# Mutating an antibody against HicB

The target, bacterial pilus assembly protein HicB: MNSKHQKTLQAVFAKPISATIEWRRIELLLIGIGCQCVEGEGSRVSFLMNCHRLDLHRPHPGKEAKRYQVKDVQSFLVLIGVKP

The starting antibody Fv: VH: QVQLQESGPGLVKPSETLSLTCTVSGGSISDFFSNWGWIRQPPGKGLEWIGSIYFLGNPRYNPSLKSRVTISVDTSKNQFSLKMNSMTAADTAVYYCARRELVEVSETEDSFSWIFAYWGQGTLVTVSS VL: QSALTQPPSVSGAPGQRVAISCTGSSADTGVANYVHWYQQLPRTAPKLLIYGNSNRPSGVPDRFSGSQSGTSASLVITGLQPEDEADYFCQSGGTRSNYSVFGTGTKVTVL

The two are predicted to dock like this:
């Protein structure tokens, strides 16, 4: 059941930085790891873990996360103590 | 595989604070895809979700109980805890700890939902003078 | 959060079919929430029976089935057995909001 979360986690840490990860997978990964998801204006969304915050924009019109977003997610996961 | 065991007092006086601990075995409380919850069941009645927490923090609480509930983790002991202030006779219940999981419910829609995958045996807490 | 509404009890003879409804209190877009079912045998903790409206975990007999339509879900037990006498609870909640709500519970009696 959690194999898709694990695949998404591995994909976020892939080298080189992936451009093919579906945004929805990243959101569910972050929620599943324990982040609080807070909606902002327009496409803005924030993920909170304790005192750490990740601010992102949902991609539009595509459904895949941009490389810079994946890098930001990777850095955030390292910051909060999550490794593949 | 994963097992949960509640511990704490079976009797609490009115207005006092309930303190319960859940010990996790057969797995780590630091599992990144796990969430740790408390549920209660008054005798002969239904289940009420109290709240949940991840090992890194970010507790979520039932809005009707939020003002008097605190859930915390102690990763060094592989435990998580419940504190509930201002106990009354209405709080007499069996208290369960549980592991929640975010599971895939539709492969075609890539949809996920929270389930209560593993439950402790439950511990009866009576509020009485 | 409101509890999900279930009938207090249902009964049937061995071999019969019983159905348990679970109704959400919200009239808004709560239809995206999946419903899960738990069986609680006497003096035991609840156990997952059905998840994601209709999925059976390994070891759950196929006489248990679930469905969902609108703001209502149903658990159906066919071929009712004496060991099915238990309390049954539905559970839902938002995935992003990470909240949970249980149903009021239904006692199934096997006559």
């Amino acid at each position: 059941m959690n194999s898709k979360h694990q695949k998404t986690l591995q994909a976020v840490f892939a080298k080189p930085i992936s451009a093919t990860i579906e945004w929805r997978r990243i959101e569910l990964l972050l929620i599943g790891i324990g982040c609080q998801c807070v909606e902002g204006e327009g496409s803005r969304v924030s993920f909170l873990m304790n005192c750490h915050r990740l601010d992102l924009h949902r991609p539009h019109p595509g459904k895949e996360a941009k490389r810079y977003q994946v890098k930001d997610v990777q850095s955030f996961l390292v910051l909060i103590g999550v490794k593949p | 595989q994963v097992q949960l065991q509640e511990s704490g007092p079976g009797l609490v006086k009115p207005s006092e604070t309930l303190s319960l601990t859940c010990t996790v075995s057969g797995g780590s409380i630091s599992d990144f895809f796990s969430n740790w919850g408390w549920i209660r069941q008054p005798p002969g009645k239904g289940l009420e979700w109290i709240g949940s927490i991840y090992f890194l923090g970010n507790p979520r609480y039932n809005p009707s109980l939020k003002s008097r509930v605190t859930i915390s983790v102690d990763t060094s002991k592989n435990q998580f805890s419940l504190k509930m202030n201002s106990m009354t006779a209405a709080d007499t219940a069996v208290y369960y700890c549980a592991r929640r999981e975010l599971v895939e419910v539709s492969e075609t829609e890539d949809s996920f939902s929270w389930i209560f995958a593993y439950w402790g045996q439950g511990t009866l807490v009576t509020v009485s003078s | 959060q409101s509890a999900l509404t279930q009938p207090p009890s249902v009964s049937g003879a061995p071999g019969q079919r019983v159905a348990i409804s679970c109704t959400g209190s919200s009239a808004d877009t709560g239809v995206a929430n999946y419903v899960h079912w738990y069986q609680q045998l006497p003096r035991t903790a609840p156990k997952l029976l059905i998840y994601g409206n209709s999925n059976r975990p390994s070891g759950v007999p196929d006489r248990f089935s679930g469905s969902q339509s609108g703001t209502s879900a149903s658990l159906v037990i066919t071929g009712l057995q004496p060991e099915d006498e238990a309390d049954y609870f539905c559970q839902s909640g938002g995935t992003r909001s990470n909240y949970s709500v249980f149903g009021t519970g239904t006692k199934v009696t096997v006559l």

The site combines a helical surface, carrying hydrophobic Leu28, Ile31 and Ile33 and positively charged Lys4, Arg24 and Arg25, with loops and strands around Gly34 and Met49.

Antibody residues are marked VH or VL and numbered sequentially along each chain; unmarked residues are HicB's. Each candidate is built on and compared with the template, the best design so far. None of these antibodies has been made or tested, so every structure and binding effect is a prediction.

## VH Phe112 to Trp

Is the effect of VH Phe112 to Trp on affinity positive, negative or null? Null, in the prediction. This CDR-H3 phenylalanine rests against HicB's His5 and Leu28. The larger tryptophan also reaches Lys4, without evident benefit, so the template stays.

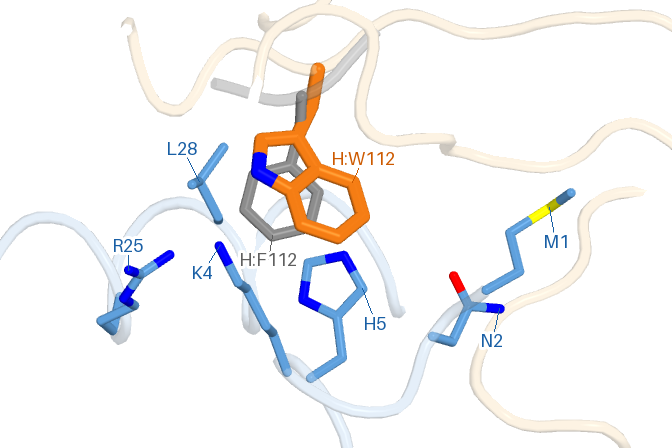
VH Phe112 to Trp near Lys4, His5 and Leu28, with the old side chain gray, the new one orange and HicB's residues blue. Throughout, dashed lines are the polar contacts of just the one model drawn; the text follows the consensus of the predictions, so the two can differ.

## VL Arg96 to Ser

What's the binding outcome of VL Arg96 to Ser? A large predicted reduction. The CDR-L3 arginine forms a salt bridge with Glu27 and touches Ile31, despite lying near HicB's positive Arg58. Losing those contacts may matter, but the serine candidate has no reliable structure to confirm it.

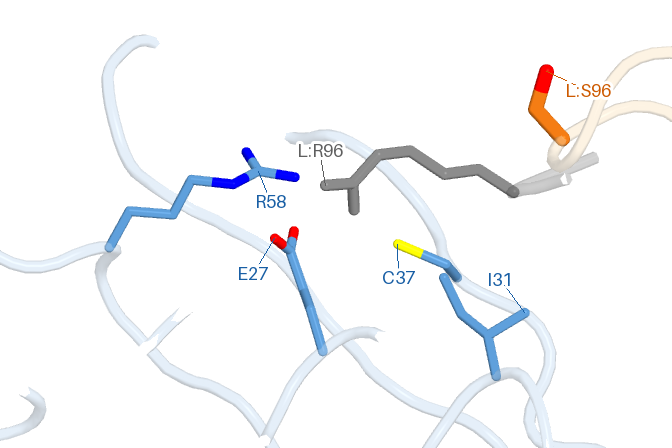
VL Arg96 to Ser near HicB's Glu27, Ile31 and Arg58.

## VH Leu102 to His and VL Arg96 to Val

Do VH Leu102 to His and VL Arg96 to Val improve the fit? No, predicted binding is about unchanged, and neither is kept. The CDR-H3 leucine touches His5 and hydrogen-bonds to it through its backbone. Histidine bonds to both Asn2 and His5 and meets Ile31 and Gly32, while VH Asn58 gains a bond to Asn50. These gains may offset valine's loss of the arginine's contacts.

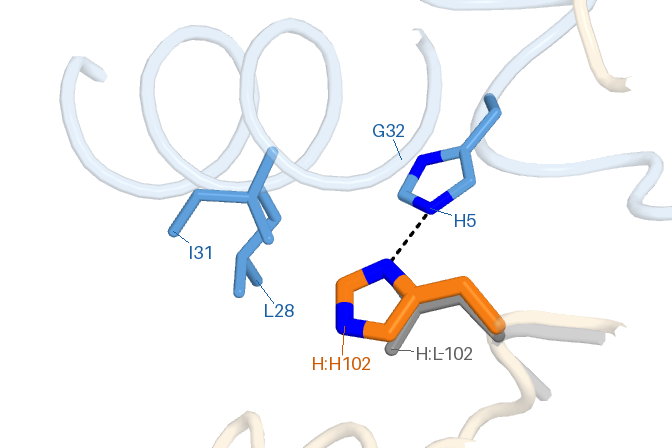
VH Leu102 to His near His5, Ile31 and Gly32.

## VH Asn58 to Arg

Does VH Asn58 to Arg at least match the template? No, it is predicted to fall far short. The CDR-H2 asparagine hydrogen-bonds to Gly34's backbone. Arginine may be too long for such a close approach, though its placement is uncertain.

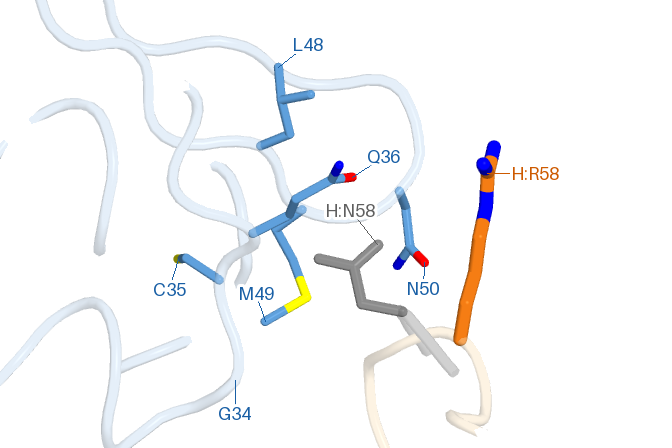
VH Asn58 to Arg near Gly34, Met49 and Asn50.

## VH Tyr54 to Phe and VL Thr95 to Leu

How do VH Tyr54 to Phe and VL Thr95 to Leu affect recognition of HicB? Predicted recognition improves, and both enter the template. Without its hydroxyl, the CDR-H2 ring loses a hydrogen bond to Ile31's backbone but stays against Ile33 and Gly34. In CDR-L3, leucine settles onto Ile31, which threonine only grazes. Better hydrophobic contact is a plausible cause, though neither mutation can be credited alone.

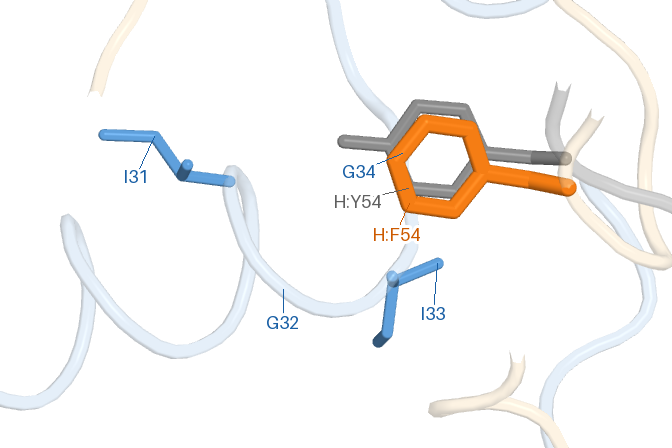
VH Tyr54 to Phe near Ile31, Ile33 and Gly34.

## VH Arg99 to Leu and VL Leu95 to Gln

Which way do VH Arg99 to Leu and VL Leu95 to Gln move affinity? Down, as modelled. Neither residue at VH 99, in CDR-H3, holds a steady contact with HicB. Polar glutamine gives up the packing against Ile31, and VH Trp114 loses Gly32. Reduced packing could explain the drop, but either mutation may contribute.

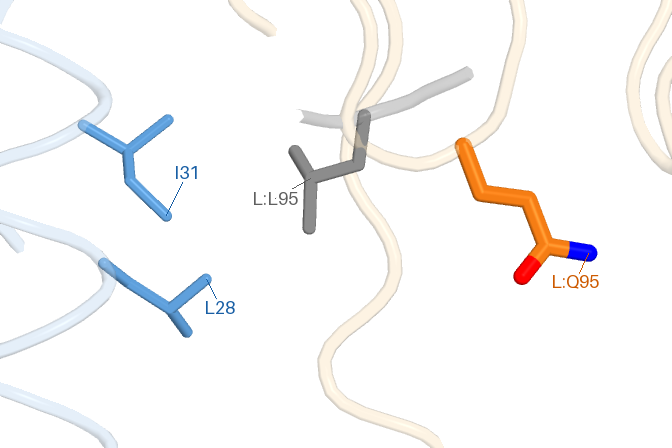
VL Leu95 to Gln near Leu28 and Ile31.

## VH Phe33 to Ser

What does VH Phe33 to Ser do to binding? It weakens it, in the prediction. The CDR-H1 ring nestles among His5, Gln6, Leu29 and Ile33. Serine instead touches Met1 and bonds to its backbone, and VH Phe32 also picks up Met1. These contacts seem a poor substitute for a broad aromatic surface.

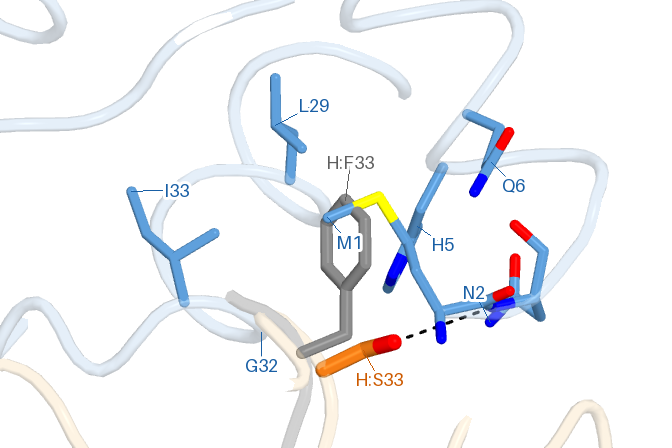
VH Phe33 to Ser near Met1, His5, Leu29 and Ile33.

## VH Phe33 to Leu and VL Leu95 to Lys

Do VH Phe33 to Leu and VL Leu95 to Lys improve complementarity? No, predicted binding is far worse. The pair removes the ring lying against His5 and Leu29 and gives hydrophobic Ile31 a charged partner. Either could hurt, and the complex is too uncertain to show new contacts.

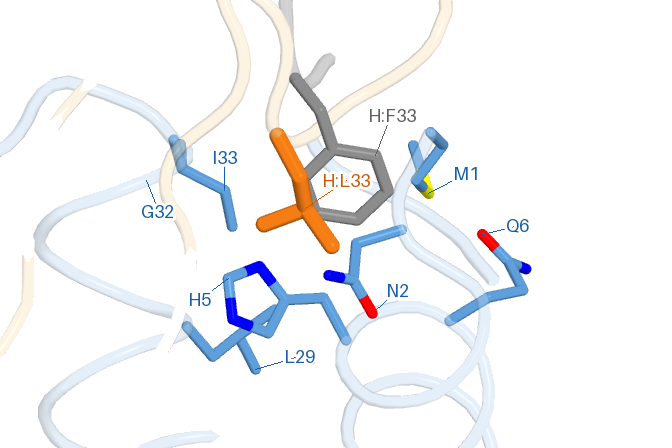
VH Phe33 to Leu near His5, Gln6, Leu29 and Ile33.

## VH Asn58 to Arg on the current template

Does VH Asn58 to Arg clear the bar set by this template? No, its predicted binding falls well below. Asparagine now bonds to the backbones of Gly34, Leu48 and Asn50 and leans on Met49. Arginine merely brushes Asn50, suggesting that this stretch of backbone suits a short amide.

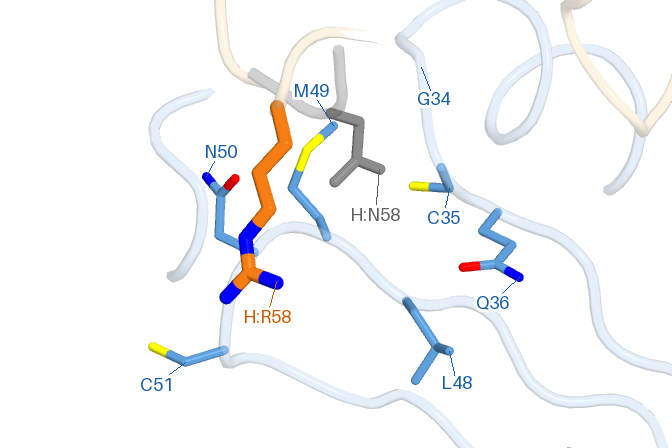
VH Asn58 to Arg near Gly34, Leu48 and Asn50.

## VH Phe32 to Lys and VL Arg96 to Trp

What happens to recognition with VH Phe32 to Lys and VL Arg96 to Trp? It is predicted to suffer badly. In the template, the CDR-H1 phenylalanine covers Val82 and the arginine pairs with Glu27. Neither replacement offers the same chemistry, but no dependable structure emerges and their effects cannot be separated.

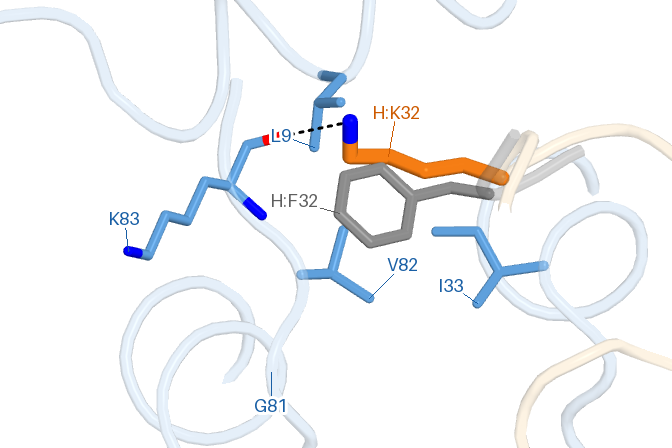
VH Phe32 to Lys near Ile33 and Val82.

## VH Glu104 to Ile and VH Asp110 to Glu

Are VH Glu104 to Ile and VH Asp110 to Glu positive, negative or null for affinity? Negative, as computed. In CDR-H3, isoleucine swaps a salt bridge with Lys4 for simple packing. Glutamate at VH 110 keeps a backbone hydrogen bond to Arg24 but loses aspartate's salt bridges with Arg24 and Arg25. Charge pairing here may depend on length as well as sign.

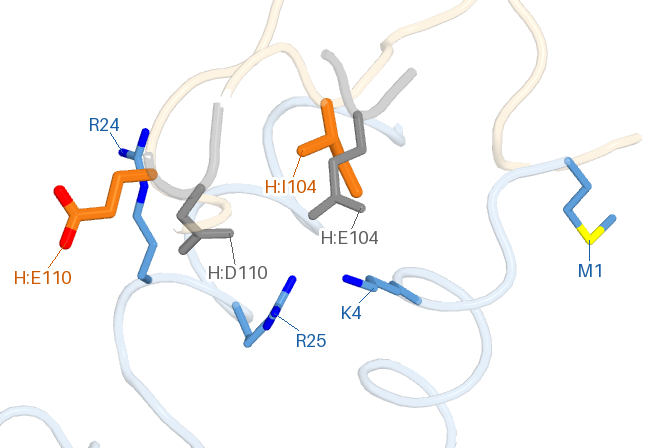
VH Glu104 to Ile and VH Asp110 to Glu near Lys4, Arg24 and Arg25.

## VH Phe32 to His and VH Asp110 to Lys

What's the outcome of VH Phe32 to His with VH Asp110 to Lys? A steep reduction in predicted binding. Histidine preserves the contact with Val82. Lysine keeps the backbone bond to Arg24 and pairs with Glu22, but both arginine salt bridges go, as does VH Asn58's bond to Asn50. The charge reversal is a likely culprit, though it is not tried alone.

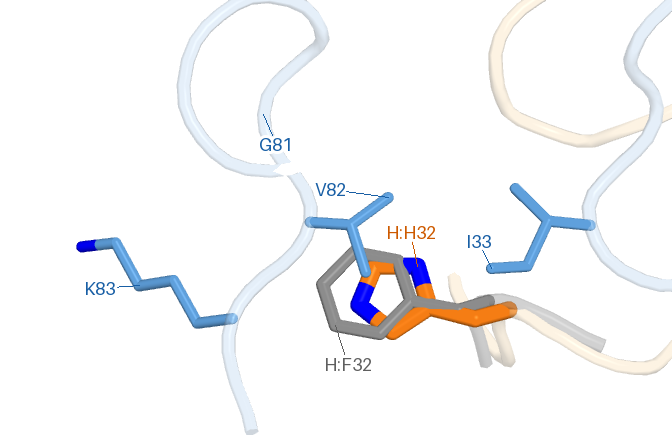
VH Phe32 to His near Ile33 and Val82.

## VH Phe54 to Leu

Does VH Phe54 to Leu make for a better interface? No, modelled binding worsens sharply. Phenylalanine, like tyrosine before it, lies against Ile33 and Gly34, whereas the leucine candidate cannot be placed with confidence. A flat ring may fit over glycine's backbone better than a branched side chain.

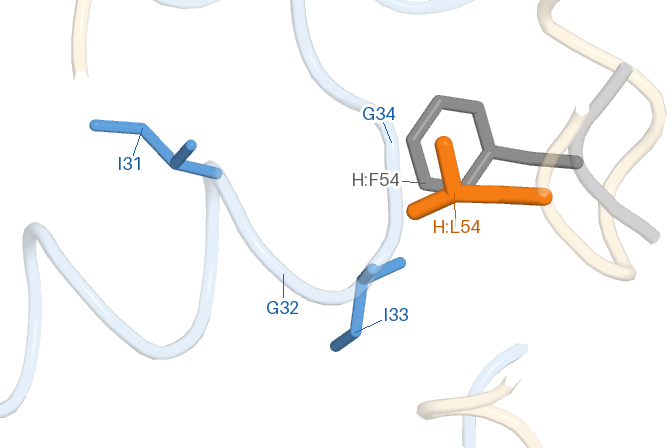
VH Phe54 to Leu near Ile33 and Gly34.

## VH Asn58 to Ser and VH Arg60 to Gln

Do VH Asn58 to Ser and VH Arg60 to Gln keep up with the template? No, they fall short in the prediction. Serine loses asparagine's bonds to HicB's backbone and only skims Asn50, while glutamine drops arginine's faint contact with Gln36. Serine may be too short, although both CDR-H2 mutations could matter.

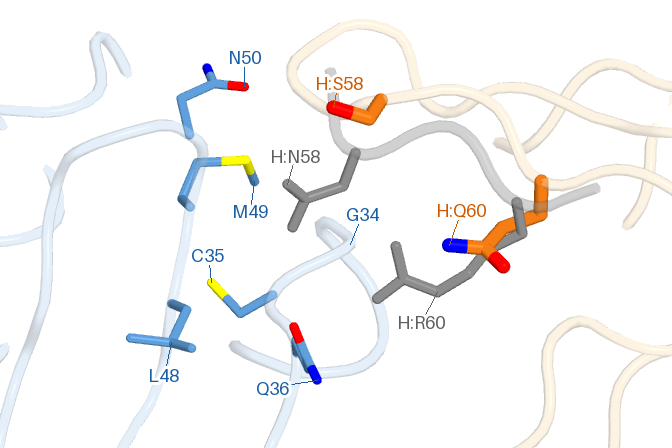
VH Asn58 to Ser and VH Arg60 to Gln near Gly34, Gln36 and Asn50.

## VH Arg99 to Gly

How well is HicB recognised after VH Arg99 to Gly? Less well, by prediction. Neither residue steadily touches HicB, so contacts do not explain this. Since the earlier candidate with leucine here also fares worse, arginine may help shape CDR-H3.

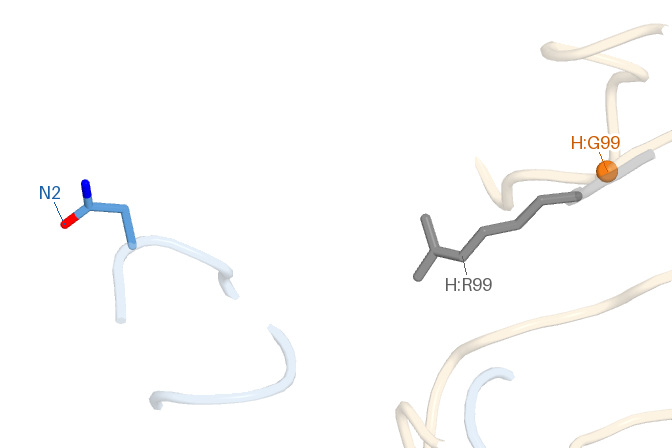
VH Arg99 to Gly, shown with Asn2.

## VH Leu56 to Met and VL Arg96 to His

Do VH Leu56 to Met and VL Arg96 to His raise affinity, lower it or leave it alone? They are expected to lower it. In CDR-H2, methionine keeps Met49 and reaches Ile80 and Val82, but leucine's backbone bond to Asn50 disappears. Histidine trades the Glu27 salt bridge for contact with Ile31 and Cys37, and VH Phe33 gains Met1. The added packing apparently fails to repay the polar losses.

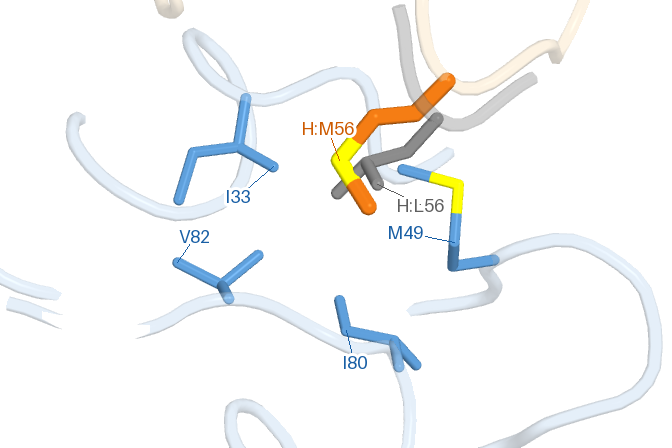
VH Leu56 to Met near Met49, Ile80 and Val82.

## VH Phe112 to Trp on the current template

What's the binding outcome of VH Phe112 to Trp in this setting? A predicted improvement, and it joins the template. Phenylalanine here touches only Leu28, while tryptophan spans Asn2, Lys4, His5 and Leu28. The same mutation is neutral in the starting antibody, so the changes at VH 54 and VL 95 may leave more space for a larger ring to fill.

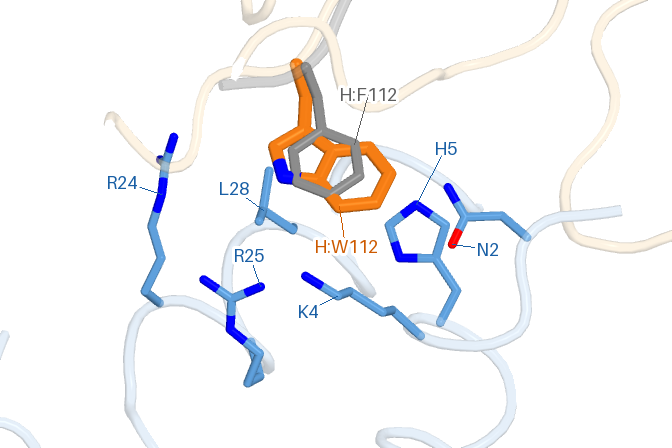
VH Phe112 to Trp near Asn2, Lys4, His5 and Leu28.

## VH Ser34 to Leu

Does VH Ser34 to Leu improve the fit? Yes, predicted binding improves, and the mutation is kept. The CDR-H1 serine has no lasting contact with HicB, and leucine only grazes Gly32. Meanwhile, VH Phe33 and VH Phe54 lose Ile33, and VH Trp112 loses Asn2. These contacts do not explain the gain; leucine might support the loop's shape.

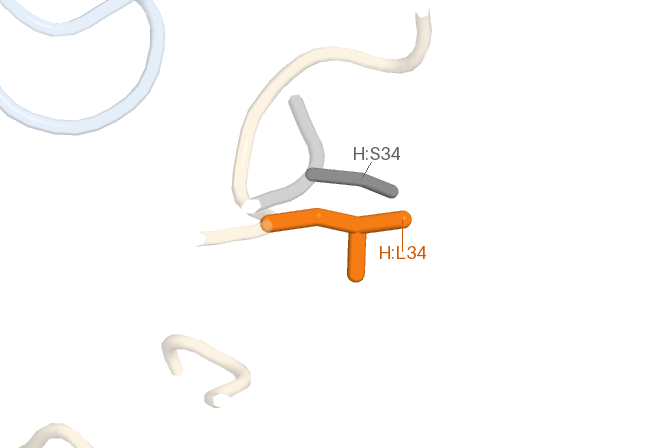
VH Ser34 to Leu, with no HicB residue close enough to draw.

## The resulting design

The best design carries VH Ser34 to Leu, VH Tyr54 to Phe, VH Phe112 to Trp and VL Thr95 to Leu. Its interface is confidently modelled, and it is predicted to bind far better than the starting antibody.

Its sequence: VH: QVQLQESGPGLVKPSETLSLTCTVSGGSISDFFLNWGWIRQPPGKGLEWIGSIFFLGNPRYNPSLKSRVTISVDTSKNQFSLKMNSMTAADTAVYYCARRELVEVSETEDSWSWIFAYWGQGTLVTVSS VL: QSALTQPPSVSGAPGQRVAISCTGSSADTGVANYVHWYQQLPRTAPKLLIYGNSNRPSGVPDRFSGSQSGTSASLVITGLQPEDEADYFCQSGGLRSNYSVFGTGTKVTVL

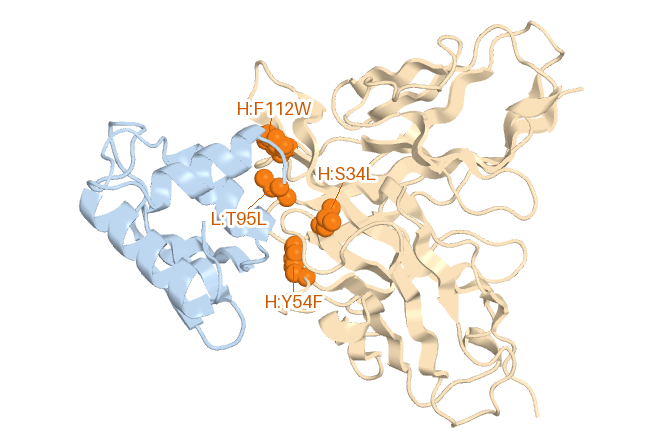
The whole complex, with HicB pale blue, the antibody pale orange and side chains that differ from the start as orange spheres.

## What HicB wants from a binder

The predictions favor aromatic and hydrophobic side chains over the helices and adjoining loops: VH Phe33 against His5 and Leu29, VH Phe54 over Gly34, VH Trp112 on His5 and Leu28, and VL Leu95 on Ile31. VH Phe32 and VH Leu56 extend that cover to Val82 and Met49, respectively.

They also favor well-placed polar partners: a short amide at VH 58 for HicB's backbone, VH Glu104 for Lys4, and VH Asp110 for Arg24 and Arg25, although the evidence for the acids comes from paired mutations. VL Arg96, which ends up paired with Glu39 instead of Glu27, looks worth keeping, though valine is tolerated alongside VH His102. VH Leu34 and VH Arg99 are preferred despite little direct contact.

The predictions argue against removing the rings at VH 33 and VH 54, swapping VH Asn58 for arginine, facing HicB's Arg24 and Arg25 with a positive charge, or trading salt bridges for packing alone.